Designing a minibinder against an actinomycete toxin

A binder at this site has to cover nonpolar surface while accommodating the charged side chains around it, which are costly to take out of water without a partner. The target is the toxin component of a toxin-antitoxin system from Actinomycetes, possibly a single domain of it.

Target sequence: MWHNNRVEVFESALKHGIDPEDSLYVVQHSLRSFLMREDPRKVLYLGFSSSGQALEVVTAETELFGEALIHSMPMRKRYQKLMEGGRNE

Starting binder, 91 residues: MKLSKKELKEKAKVIVKLALKGKSDKKLKKIAKGMKAKAFKEFAHDVDKELDKEIKKLGGEERDKAYDREIEVLALKALILNKKELKEAAQ

Backbone model:
């Protein structure tokens, strides 16, 4: 299935040195995703970049920007347990 | 916009103090009210800089909590900017 997934990468997502291409890859191919506190709706993506780096990535839902990719960094240890829980299918 | 750069920077510091306690949403919305998108974008940048300064002072679990607080601020700022830009595009 093909659909128009617009993700706008914000400057805040660059500050931890993660290439935007790697952050976008995790949004598209995450192992786990979680809805965070609403208003605005946010999604936490946990997964590996195409080069195998474990990342945590957060998007916020917006009308004008689509998904705004606002945060990306190397996955913190606190989230590693969630990855051990297996795939969310 | 009627506030000086100095006043906006002081307001950014207030937002950051509240953000680290998880209590910034209402104040951020209130300060943003009446700002054009360009002015809010500049204010949001000031908030980011002040928040980064405070996070750098923290370590361990306090720093993890601060990252979580920052994520909430970043999301709300994106929503506010989006609403302002949509409103201005309709004019």

The site mixes hydrophobic target residues such as V58, F65 and I70 with basic K15, R37, K42, R76 and R78 and acidic E63. The starting binder meets it mainly through helix 4. Nothing was tested at the bench, so all structures and outcomes here are computed. Each step makes a mutation in the baseline, the best design so far.

1. What does D46->A, in binder helix 3, do? Prediction: affinity falls. Neither aspartate nor alanine here holds a steady contact with the target. Elsewhere, binder N82 loses touch with target F65, but the contacts do not show how the mutation would cause this. D46 stays.

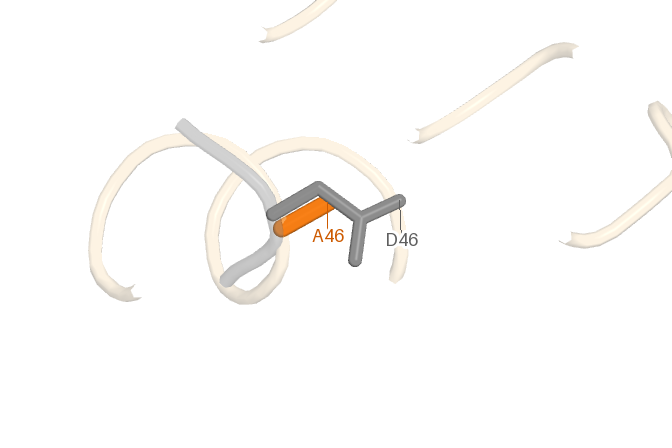
D46->A, with the old side chain gray and the new one orange; target residues, blue in close-ups, are too distant to appear here. Only one of the repeated predictions is pictured each time, with dashes for its possible hydrogen bonds; a bond that most other predictions lack is treated as absent in the text.

2. How does L81->V fare in helix 4? Prediction: affinity drops, and leucine is kept. L81 rests against F65 in a target loop, whereas valine finds no lasting partner, and binder E85 also comes away from target L64. Valine is probably too short to reach the aromatic ring.

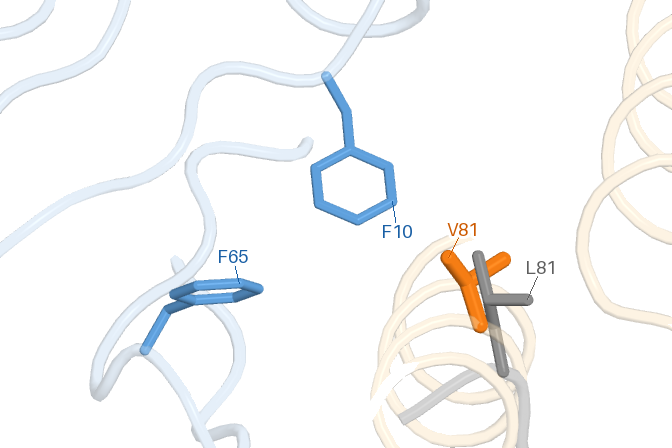
L81->V beside target F10 and F65.

3. What follows from E85->T, a turn farther along helix 4? Prediction: affinity is about level, so the baseline stands. Glutamate lies against target L64 and F65. Threonine keeps only L64, and binder A75 loses its contact with target P40. This position seems not to depend on a negative charge.

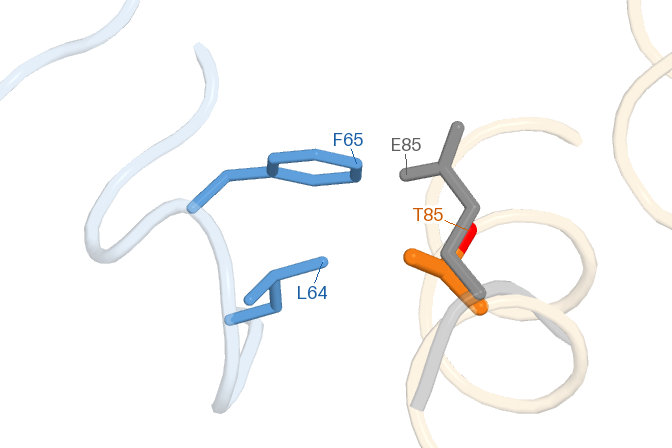
E85->T with target L64 and F65.

4. Does D64->E, early in helix 4, make a difference? Prediction: affinity falls, and the mutation is dropped. Glutamate preserves the backbone hydrogen bond and salt bridge to target R76 and adds packing against it, so the contacts do not explain the loss. A longer, more flexible side chain may cost more to hold in place.

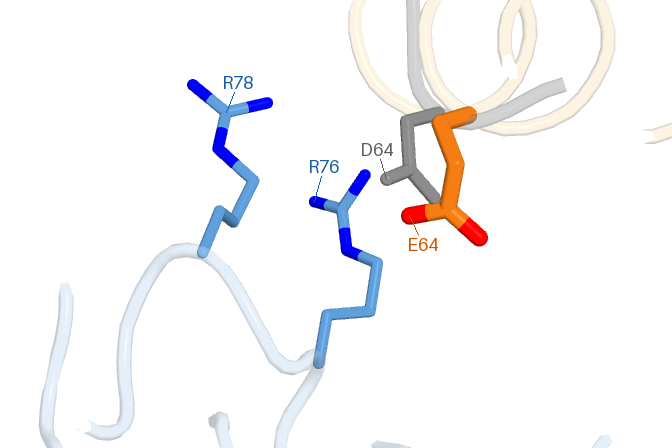
D64->E near target R76 and R78.

5. What happens with L79->I in helix 4? Prediction: there is little change in affinity, and L79 remains. Both isomers touch target P40. Isoleucine also reaches target T62, while binder E85 loses contact with target L64, so gain and loss may cancel.

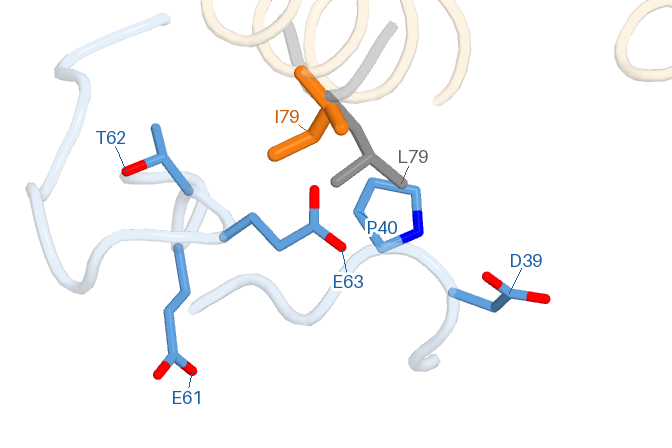
L79->I among target D39, P40, E61, T62 and E63.

6. How does the binder respond to E72->D in helix 4? Prediction: its affinity falls, so E72 is retained. Either acid forms a salt bridge with K42 on a target strand, but with aspartate, binder E85 no longer meets target L64. Aspartate's shorter reach or weaker preference for helices could be responsible.

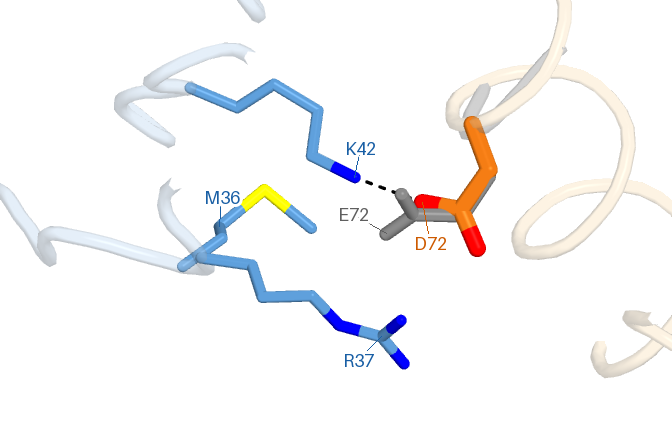
E72->D with target M36, R37 and K42.

7. What about E72->P at the same position? Prediction: affinity falls steeply, and the baseline is unchanged. Where glutamate paired with target K42, the proline variant cannot be placed reliably on the target at all. Proline has no charge and no backbone amide hydrogen, so it probably disrupts the main binding helix as well as removing the salt bridge.

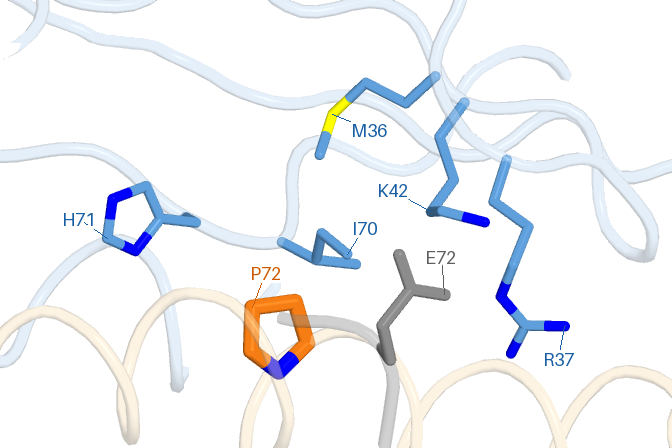
E72->P laid onto the earlier design's pose, with target M36, R37, K42, I70 and H71.

8. What is the effect of N82->A in helix 4? Prediction: affinity holds roughly steady, and N82 stays. Asparagine nestles against the target loop from T62 to F65 and hydrogen-bonds to the backbone of target L64. With alanine, the binder sits differently and this residue touches target F34. The tie therefore compares different arrangements and does not show that the asparagine's contacts are worthless.

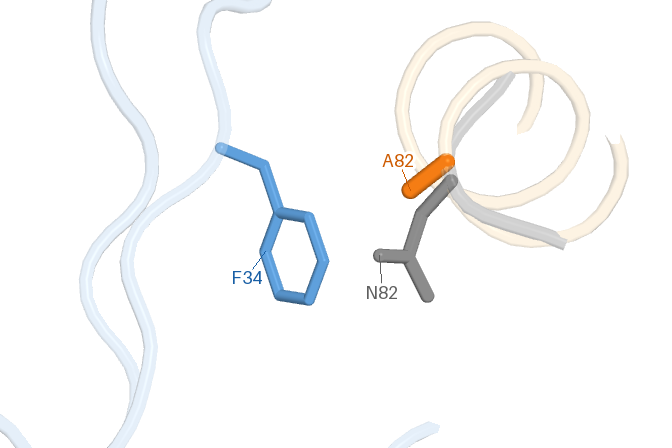
N82->A near target F34, with the old binder laid onto the new pose.

9. Where does D64->S leave the design? Prediction: affinity is much the same, and serine is not adopted. The salt bridge and backbone hydrogen bond to target R76 disappear, and serine gains no steady partner. The binder also shifts position, which may compensate.

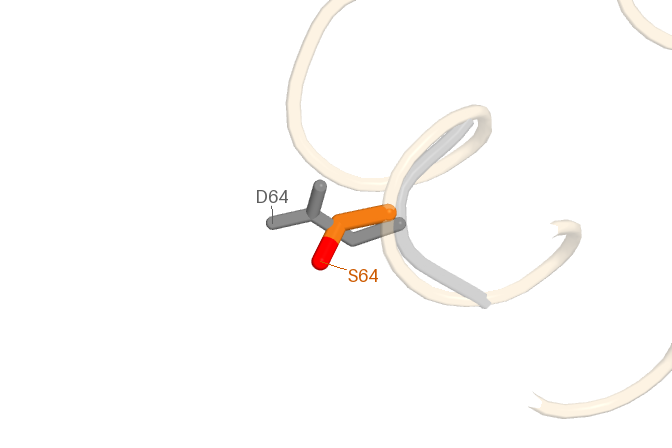
D64->S, with the old binder laid onto the new pose and no target residue close enough to draw.

10. What does L86->K do near the end of helix 4? Prediction: affinity rises, and K86 joins the baseline. Leucine lay against target E63 and L64, while lysine forms a salt bridge with E63. A positive charge plausibly suits this acidic neighbor better than a purely hydrocarbon side chain does.

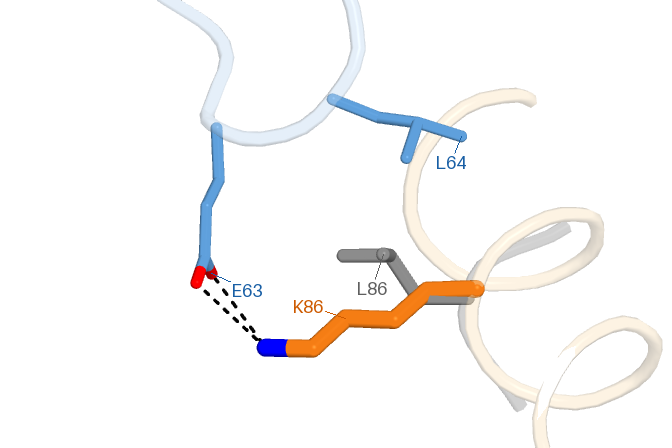
L86->K beside target E63 and L64.

11. How does L79->M compare with this baseline? Prediction: affinity scarcely moves, so leucine is kept. Methionine touches target P40 just as leucine does. Together with the isoleucine result, this suggests that the proline ring accepts various hydrophobic partners of similar size.

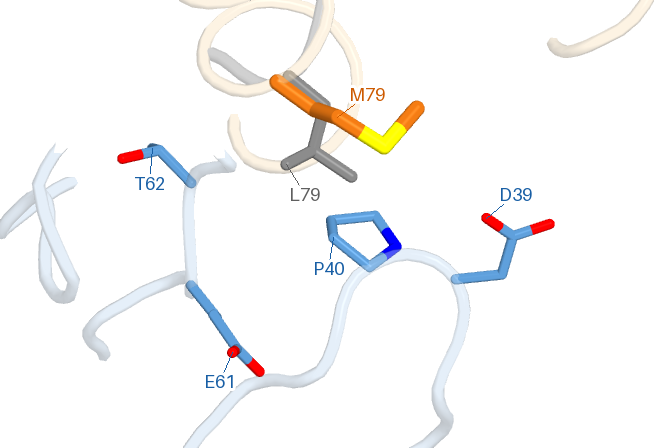
L79->M with target D39, P40, E61 and T62.

12. What comes of A39->E in helix 3? Prediction: there is a large fall in affinity, and A39 stays. Neither residue has a steady target contact, so the interface offers no direct explanation. A larger, charged side chain might disturb the way the binder's own helices fit together.

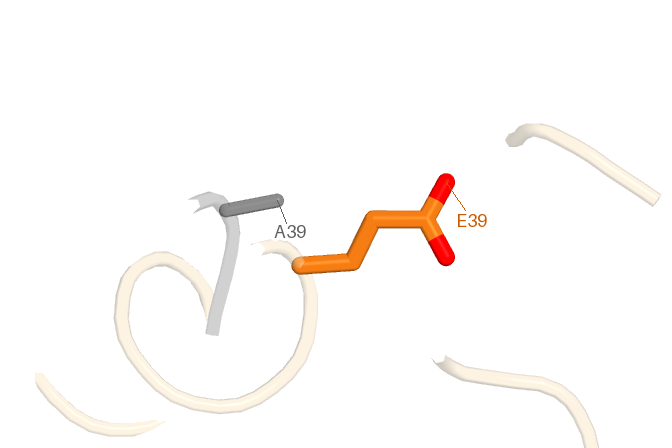
A39->E, with no target residue near enough to be shown.

13. Does K83->A, in helix 4, alter the outcome? Prediction: affinity rises, and A83 is carried forward with K86. This position makes no steady contact with the target before or after, leaving the cause uncertain. Alanine may stabilize the helix, or removing a positive charge may ease repulsion from nearby binder lysines.

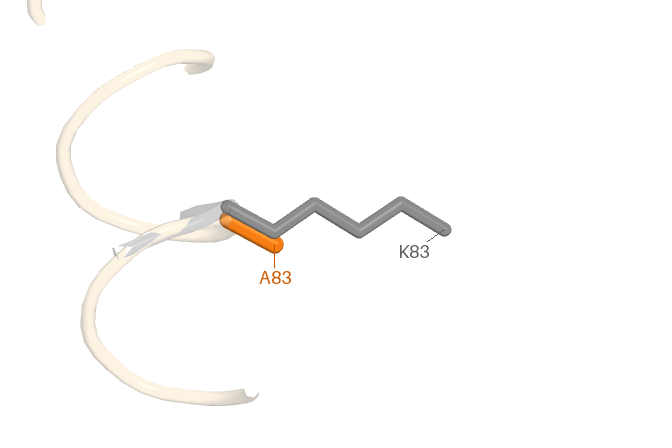
K83->A, with no target residue within drawing range.

14. How does A75->F fare in the middle of helix 4? Prediction: affinity goes up, and F75 enters the baseline. Alanine touched target P40 and K42, whereas phenylalanine lies against R37, K42 and A60 on the target's strands. Its ring probably covers more nonpolar surface, including the hydrocarbon stems of the basic side chains. Elsewhere, binder E70 gains packing against target K15, binder E72 loses its salt bridge to target K42, and binder N82 stops packing against target L64.

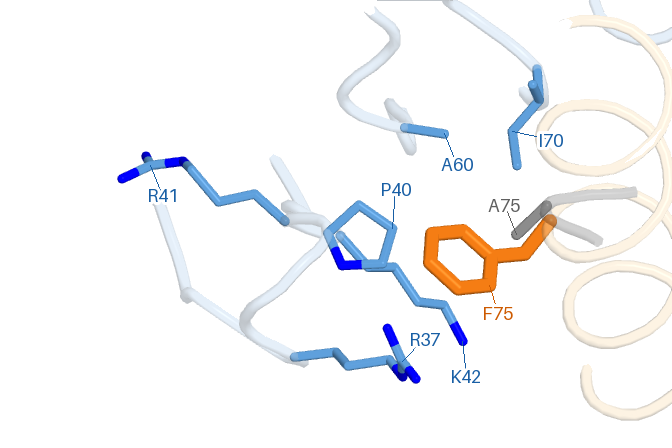
A75->F among target R37, P40, R41, K42, A60 and I70.

15. What results from D64->F? Prediction: affinity is essentially unchanged, and D64 remains. In this baseline, aspartate holds target R76 through a backbone hydrogen bond alone. Phenylalanine loses that bond and the binder settles in a different pose, with no lasting target contact for the ring.

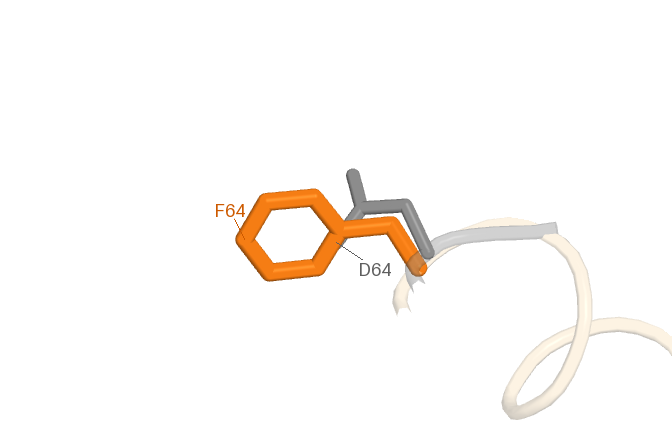
D64->F, with the old binder laid onto the new pose and no target residue close enough to appear.

16. What does I71->W do in helix 4? Prediction: affinity falls sharply, so isoleucine is kept. Both side chains meet V58 and H71 on the target's strands, but with tryptophan the binder docks differently. The bulky indole probably cannot fit there without displacing the helix.

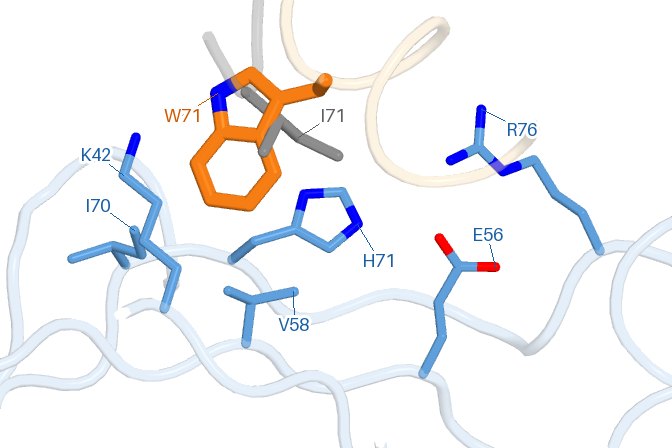
I71->W with target K42, E56, V58, I70, H71 and R76.

The best design is A75->F + K83->A + L86->K, and its predicted affinity is far above that of the start. Its interface is modelled with confidence.

Final binder: MKLSKKELKEKAKVIVKLALKGKSDKKLKKIAKGMKAKAFKEFAHDVDKELDKEIKKLGGEERDKAYDREIEVLFLKALILNAKEKKEAAQ

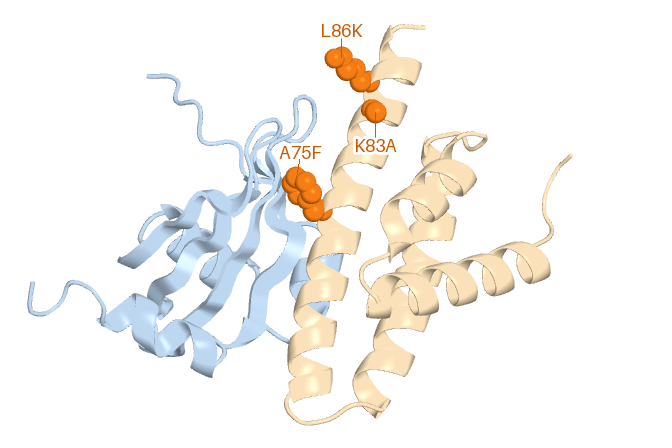
The whole final complex, with the target pale blue, the binder pale orange and the side chains changed by A75->F + K83->A + L86->K as orange spheres.

The predictions favor a binder that lays an unbroken helix across this site, with a hydrophobic center and matching charges around it. In the center, size has to suit each position. Binder 71 does much better as isoleucine than as tryptophan against target V58 and H71, while binder 75 does better as phenylalanine than as alanine against target R37, K42 and A60. Binder 81 prefers leucine to valine beside target F65, and binder 79 accepts leucine, isoleucine or methionine at target P40. Binder Y67 and L74 also supply packing, though neither was varied.

Around that center, the modelled complex pairs binder D52 and E70 with target K15, and binder D68 with target R76 and R78, all untested by mutation. Lysine is favored over leucine at binder 86, opposite target E63. Binder N82 hydrogen-bonds to the backbone of the same target loop, although alanine does about as well in another pose. Away from direct contact, alanine is favored over lysine at binder 83.

The changes to avoid most, by these predictions, are proline at binder 72, tryptophan at 71 and glutamate at 39. Swapping one acid for the other at 64 or 72 also lowers predicted affinity, as does alanine at 46, so neither a preserved salt bridge nor distance from the target makes a mutation harmless.